An arginine at the end of a helical stretch, flanked by a threonine and a tyrosine, was the most distinctive residue of the site. It belonged to a SAM domain-containing protein from the spikemoss Selaginella moellendorffii, the target for a nanobody of 124 residues. All structures were computed, and each effect on binding was judged from a prediction model's assessment of the interface, without measurement.

Target sequence: MQTLEEYLGNGVLAGSSKIFTTNGYDDVHSLKSMTKNDMKSLGLTKQQQNALELRAFLDGHGLFEYADALEATRKTLAELRRGSSSVLSTRYGMKKGHASRFMEQESPLGDPKFTAGGCYLFNFTCLCNP

Starting nanobody: QVQLVESGGGLVQAGGSLKVSCAASGRYLSSFDIAWFRQAPGKEREFVSGIARNGNTVYADSVKGRFTISRDNTKNTVSLQMDSLKPEDTAVYYCAAGVFPPDDPVEPSDMGYWGQGTQVTVSS

Backbone model:
Amino acid sequence: MQTLEEYLGNGVLAGSSKIFTTNGYDDVHSLKSMTKNDMKSLGLTKQQQNALELRAFLDGHGLFEYADALEATRKTLAELRRGSSSVLSTRYGMKKGHASRFMEQESPLGDPKFTAGGCYLFNFTCLCNP
Amino acid sequence: QVQLVESGGGLVQAGGSLKVSCAASGRYLSSFDIAWFRQAPGKEREFVSGIARNGNTVYADSVKGRFTISRDNTKNTVSLQMDSLKPEDTAVYYCAAGVFPPDDPVEPSDMGYWGQGTQVTVSS
């Protein structure tokens, strides 16, 4: 089980656990539920807000091993996802399969089954890349 | 704020030695690849040496054999031992944290967190 301090990591959120616990955000689940308004009301900097968003995404996709490293790029989650899986692997050291997972479009049904030509299955309807 | 603090700079005669160190309070440097850069007046910041999270080290050609980078995870520090110093080594030395590219030279743009720098001056 990941502790709060382990989740907050070694970047801009390091040492900030008291702000969260004093306000009832005392486990990782609670932290991941915070809205932008919640973060602003706690007085978090924009960089800290971006770091929480990035960490929630990485944790939810089994990519948390990259959290400190990707935060250190100083790019937001949105900026990183506008890049390419090639940049993630060649510039930031993500393993190729992990970079692909980071860039993967979320499937409405979870695991896409047949992607020949870029198609995904959704309720037995093939959804193709435009 | 991620705050890296360099120490150990100073004035030394050519042929002498200095050790500069990089520390961070309240966080672990072991989560990052750590590099030393330097900048002389009127020049661009240049890579000096780096140590990756896995322990692999990298040196610029101009310092190989004279400088040694090391990481002490117990003290949460990264140090650069600089021997056989030359006047050309005179610069502000910066500690930086980030992620090294696997197959490319380390660039300043690969580093997300920087220290304020420490002056190293090598006299003739």

Residues are numbered sequentially along each chain, without an antibody scheme. In the starting model, the nanobody's CDR3 lay against target Thr90, Arg91 and Tyr92 and the helix carrying Ala69, Glu71 and Ala72. CDR1 met that helix and the loop at Asn10 and Gly11. Each round swapped nanobody residues in the best design so far, called the parent.

Round 1 made Gly98Asn/Gly112Val in CDR3. Gly98 had only grazed target Ala72, while Gly112 shared a backbone hydrogen bond with it. The result was a large predicted loss. The variant could not be placed reliably, perhaps because side chains crowded a close approach to the helix, though neither swap was tested alone.

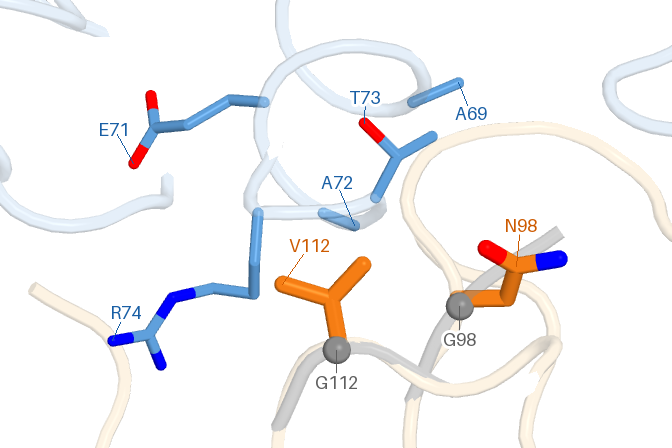
Gly98Asn/Gly112Val laid onto the parent's pose near target Ala69, Glu71 and Ala72, with old side chains gray, new ones orange and target residues blue. Throughout, dashed lines are the polar contacts of just the one model drawn; the text goes by what most predictions agree on, which may be fewer bonds.

Round 2 replaced two CDR3 prolines through Pro101Gln/Pro102His. They had rested against target Arg91 and Thr90, respectively. The variant came out far behind in the prediction, with no dependable binding geometry. Exchanging both rigid rings for longer, polar side chains may have loosened or crowded the loop.

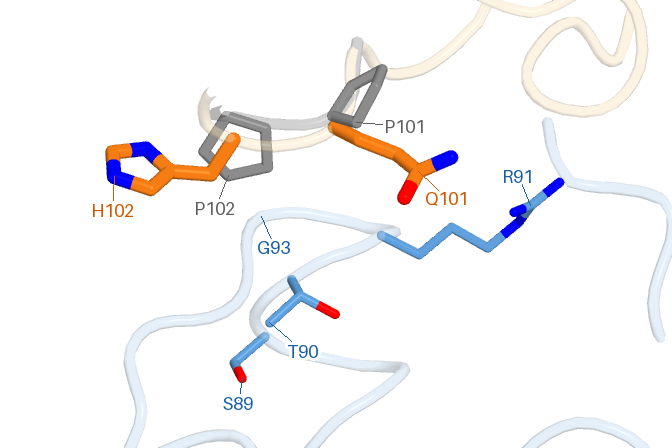
Pro101Gln/Pro102His near target Thr90 and Arg91.

Val99Trp/Ser109Val followed in round 3, also in CDR3. Val99 had nestled against target Ala69 and Tyr92, and Ser109 had no lasting contact. The modelled interface deteriorated sharply, and no convincing pose emerged. Tryptophan was plausibly too bulky for the space, although Ser109Val could have contributed.

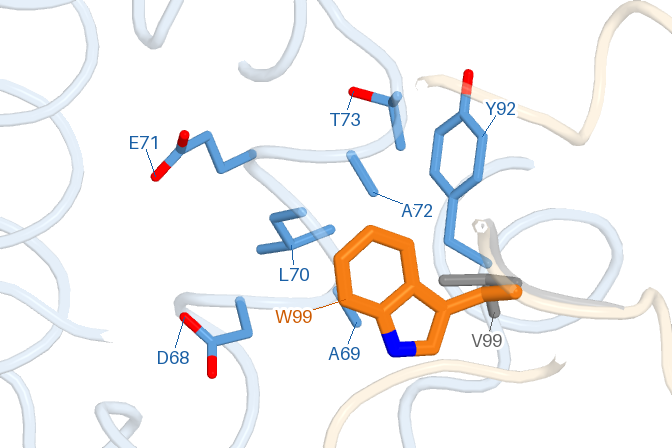
Val99Trp laid onto the parent's pose among target Ala69, Ala72 and Tyr92.

Round 4 tested Pro101Asp alone, removing the ring that lay against target Arg91. This gave a predicted loss and left the nanobody's placement uncertain. A nearby arginine was evidently not enough to make an acid useful, possibly because the carboxylate would shed water without reaching a good salt-bridge geometry.

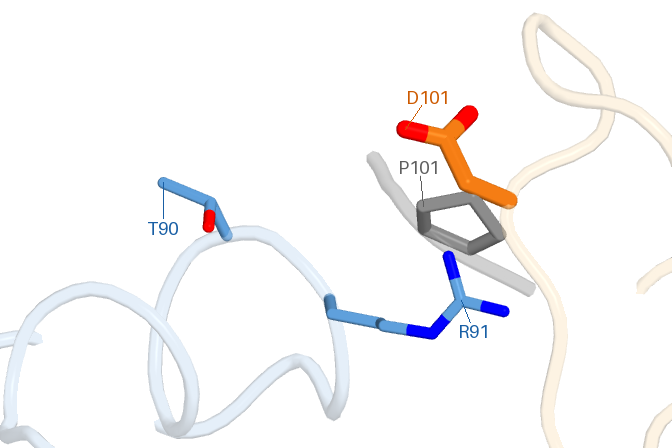
Pro101Asp beside target Thr90 and Arg91.

In round 5, Tyr113Lys changed a CDR3 residue that had hydrogen-bonded to target Glu71 and leaned on Ala72. The variant fell far behind in the prediction and had no settled pose. Lysine could in principle pair with glutamate, but it probably could not replace a flat ring that both covered the helix and positioned a hydroxyl.

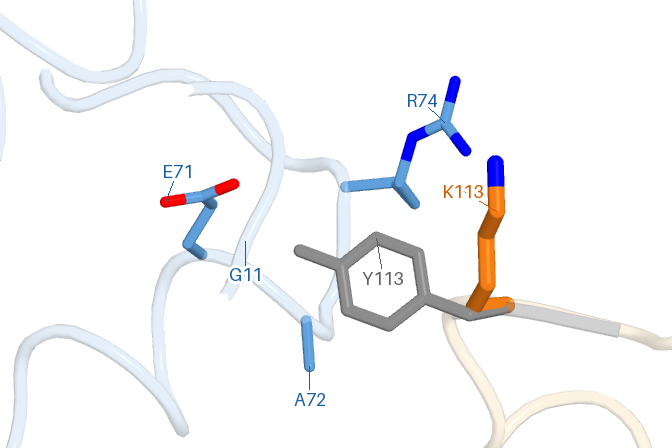
Tyr113Lys laid onto the parent's pose near target Glu71 and Ala72.

Round 6 combined Val99Ala/Met111Phe in CDR3. The valine had contacted target Ala69 and Tyr92, whereas the methionine only brushed Ala72. A large predicted loss followed. With no trustworthy pose, there were no contacts to show which swap was responsible or whether the pairing was at fault.

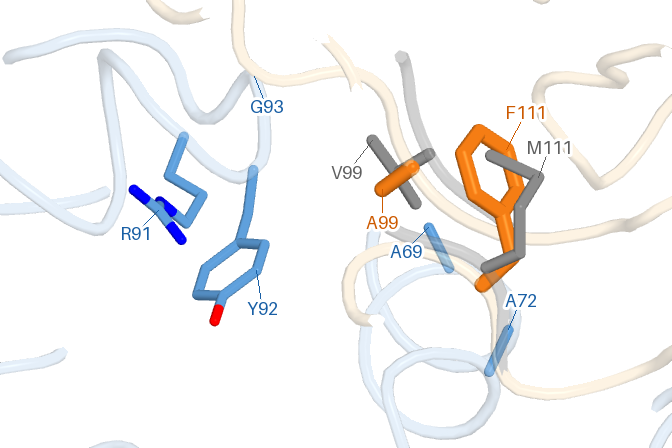
Val99Ala/Met111Phe near target Ala69, Ala72 and Tyr92.

Round 7 made Pro101Ser, again replacing the proline against target Arg91. The modelled interface improved, and the variant became the parent. Ser101 hydrogen-bonded to the backbone of target Thr90, while nanobody Gln1 and Val2 gained backbone bonds to target Ala14 and Gly11. A small, neutral hydroxyl appeared to suit this spot, offering a bond that proline could not make without the charge of aspartate.

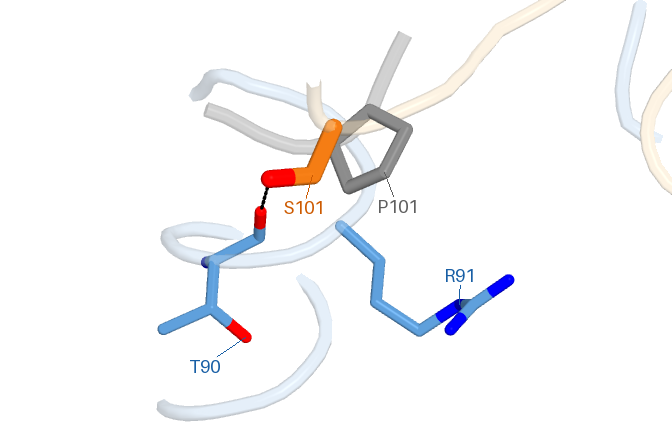
Pro101Ser beside target Thr90 and Arg91.

Round 8 applied Val99Ala alone to this parent, in which the valine touched target Ala69, Thr73 and Tyr92. It came out ahead in the prediction and was carried forward. Alanine kept the contacts with Ala69 and Tyr92. Nanobody Ser101 and Asp104 now pressed against target Thr90, and Ser101 traded its bond to Thr90 for a backbone bond with Arg91. The new Gln1 and Val2 bonds disappeared. The smaller side chain may have let CDR3 settle differently, and the contrast with round 6 suggested that its value depended on the surrounding sequence.

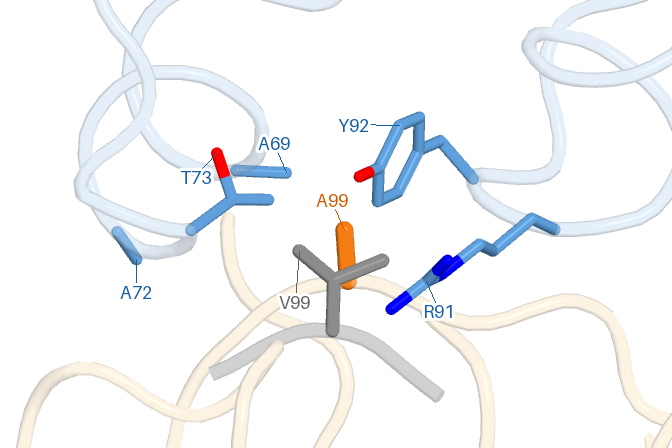
Val99Ala near target Ala69, Thr73 and Tyr92.

Phe32Tyr/Met111Phe made up round 9. Phe32, in CDR1, had sat against target Asn10, Asp68 and Ala72, and Met111 still only skimmed Ala72. The modelled interface deteriorated greatly, leaving no credible pose. The added hydroxyl at position 32 may have lacked room or a partner, but the round did not isolate it.

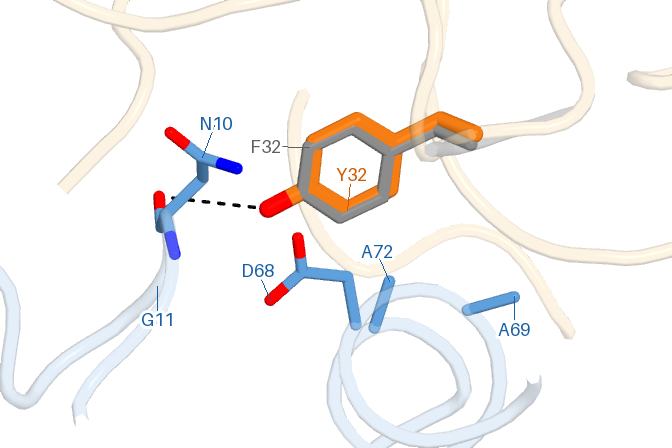
Phe32Tyr among target Asn10, Asp68 and Ala72.

Round 10 used Phe32Tyr/Ser101Phe. Phe32 had the same neighbours, and Ser101 had touched target Thr90 and bonded through its backbone to Arg91. This too was a large predicted loss without a well-defined pose. The repeat cast suspicion on tyrosine at 32, although a bulky ring at 101 could have been enough by itself.

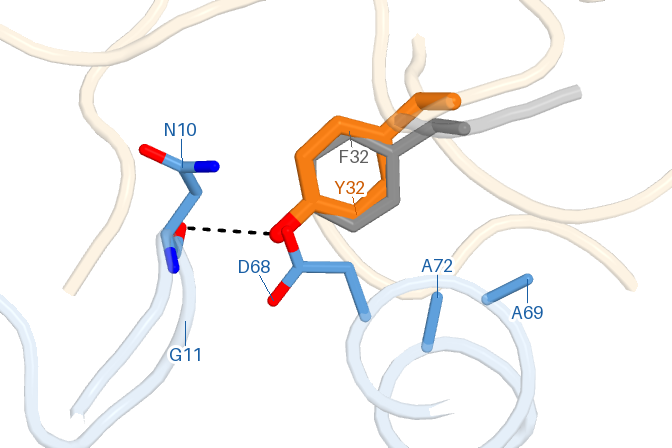
Phe32Tyr near target Asn10, Asp68 and Ala72.

Round 11 introduced Asn56Asp/Glu107Ile. Asn56, in CDR2, had no persistent target contact, and Glu107, in CDR3, only just reached target Arg91. The pair brought a predicted gain and entered the parent. Asp56 stayed clear of the target, while Ile107 lay against Arg91 and nanobody Ser101 lost its backbone bond to that arginine. Isoleucine may have suited the hydrocarbon stem of the arginine, but the gain could not be assigned to either swap.

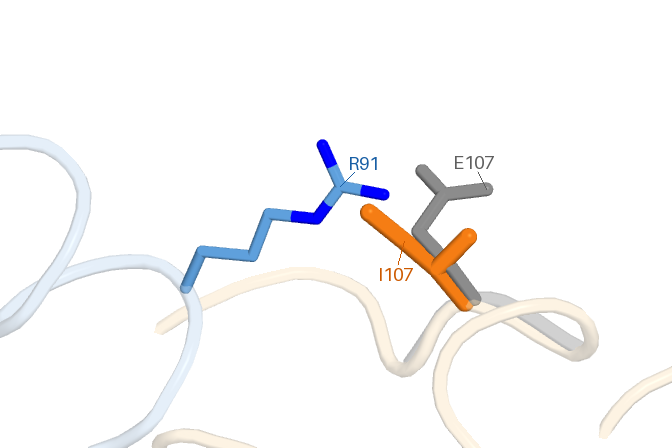
Glu107Ile beside target Arg91.

Round 12 altered CDR1 with Tyr28Phe/Ser31Val. Tyr28 had bonded to target Asn10 through its backbone, while Ser31 hydrogen-bonded to Asn10 and Asp68 and rested against the latter. The variant finished far behind in the prediction, its position unresolved. Loss of the serine hydroxyl seemed the likelier cause, since valine would put a nonpolar group against a carboxylate, whereas phenylalanine retained the backbone that Tyr28 had used.

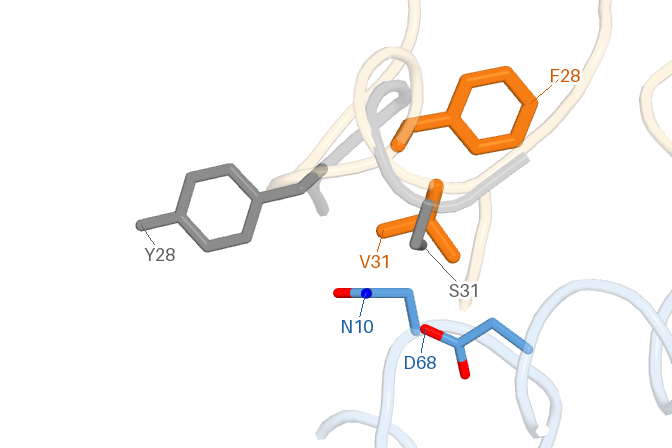
Tyr28Phe/Ser31Val near target Asn10 and Asp68.

In round 13, Ser101Arg replaced the serine lying against target Thr90. The predicted loss was large. Arg101 still touched Thr90, but nanobody Asp104 no longer did. A long, positive side chain near target Arg91 may have disturbed the loop, in keeping with a preference for a small, uncharged residue here.

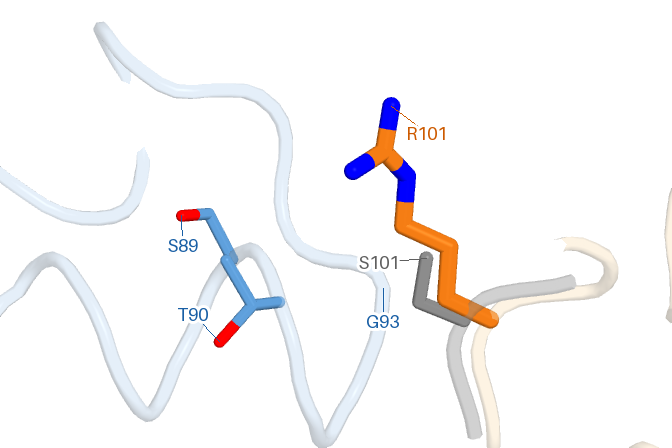
Ser101Arg near target Ser89, Thr90 and Gly93.

Round 14 tested Arg53Ile/Asp110Glu. In the parent, Arg53 of CDR2 touched target Ala69 and hydrogen-bonded to the backbone of Tyr92. Asp110 of CDR3 formed salt bridges with target Lys75 and Arg91 and sat against Arg91 and Tyr92. The modelled interface deteriorated severely, and no reliable pose was found. Isoleucine could not supply the arginine's side-chain bond, and the longer glutamate may have misplaced the charge, so either could have been responsible.

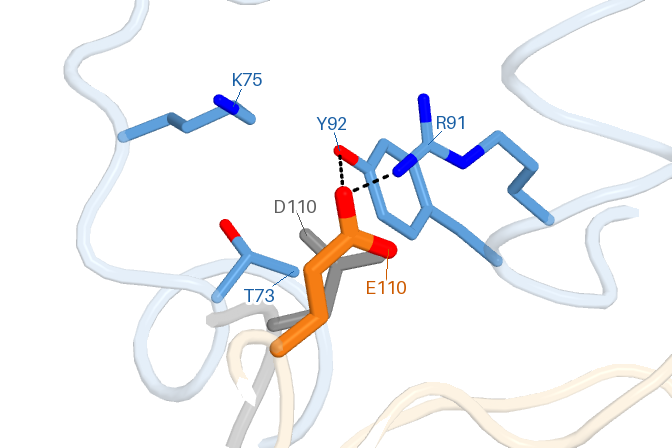
Asp110Glu near target Lys75, Arg91 and Tyr92.

Round 15 made Asp110Thr alone, removing the carboxylate that bridged target Lys75 and Arg91. It came out far behind in the prediction. Thr110 held no consistent target contact and the nanobody shifted, its Arg27 leaving target Ala14 and its Gly112 losing a backbone bond to target Arg74. The salt bridges therefore seemed to anchor the whole pose.

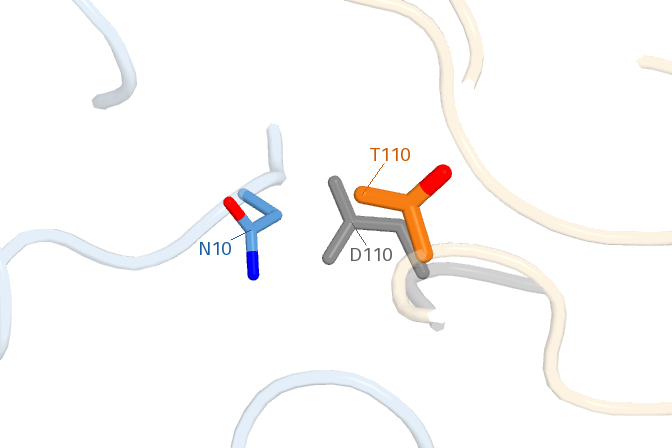
Asp110Thr with the old binder laid onto the new pose and target Asn10 drawn.

Round 16 paired Tyr28Thr/Met111Phe. Tyr28 had its backbone bond to target Asn10, and Met111 its marginal contact with Ala72. The modelled interface improved, and both swaps were kept. Thr28 preserved the bond, suggesting that the ring was dispensable, and Phe111 stayed marginal. Nanobody Ser101 gained hydrogen bonds to the backbones of target Thr90 and Arg91 and closed against Arg91. Meanwhile, nanobody Ile107 and Asp110 lost their packing against Arg91, and Ser31 lost its bond to target Asn10. The swapped residues' own contacts did not explain the gain, but Phe111, present in rounds 6 and 9, was evidently tolerated in this setting.

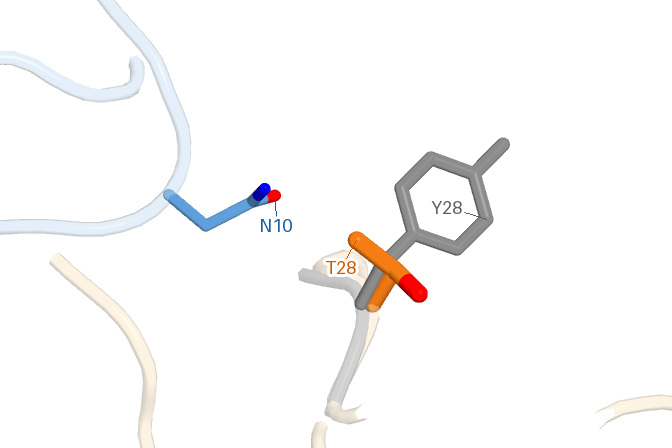
Tyr28Thr beside target Asn10.

Round 17 made Asp110Glu/Tyr113Val. Asp110 had bridged target Lys75 and Arg91 and touched Tyr92, while Tyr113 covered target Gly11 and Ala72 and bonded to Glu71. A large predicted loss resulted, with no secure placement. Valine lacked the tyrosine's reach and hydroxyl, and glutamate may again have been too long, though their effects could not be separated.

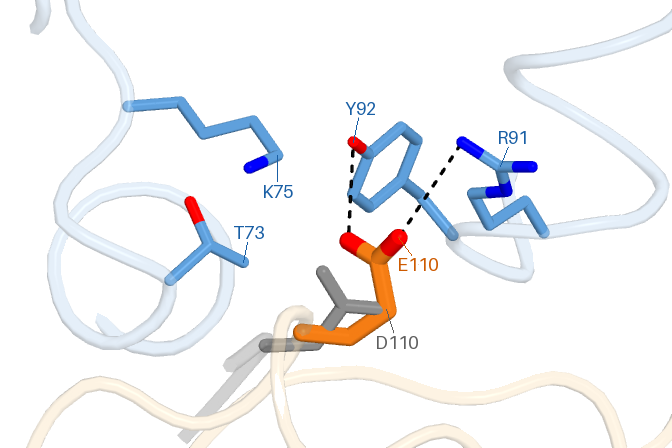
Asp110Glu among target Lys75, Arg91 and Tyr92.

The best design came from round 16 and carried Tyr28Thr/Asn56Asp/Val99Ala/Pro101Ser/Glu107Ile/Met111Phe. It stood far ahead of the starting nanobody in the prediction, and its interface was modelled with confidence.

Final nanobody: QVQLVESGGGLVQAGGSLKVSCAASGRTLSSFDIAWFRQAPGKEREFVSGIARNGDTVYADSVKGRFTISRDNTKNTVSLQMDSLKPEDTAVYYCAAGAFSPDDPVIPSDFGYWGQGTQVTVSS

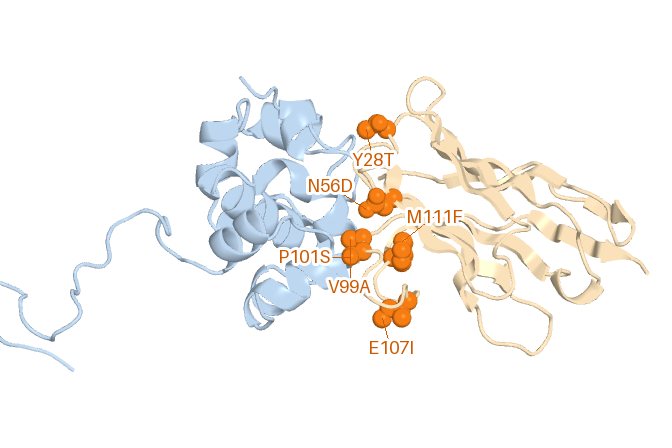
The final complex, with the target pale blue, the nanobody pale orange and side chains that differ from the start as orange spheres.

Against this target, the predictions favored an aspartate at nanobody position 110 to bridge target Lys75 and Arg91, and a tyrosine at 113 to cover Ala72 and bond to Glu71. They favored small residues nearby in CDR3: serine at 101 against the Thr90 and Arg91 backbone and, with that serine present, alanine at 99 against Ala69 and Tyr92. On the weaker evidence of paired swaps, they supported keeping nanobody Gly98 and Gly112 by the helix, Ser31 against target Asp68, Phe32 among Asn10, Asp68 and Ala72, and Arg53 at the Tyr92 backbone. Position 28 bonded through its backbone and did not appear to need a ring. The changes to avoid, as predicted, were charge or bulk at 101, bulk at 99, loss of the ring at 113, and removal or probably even lengthening of the acid at 110.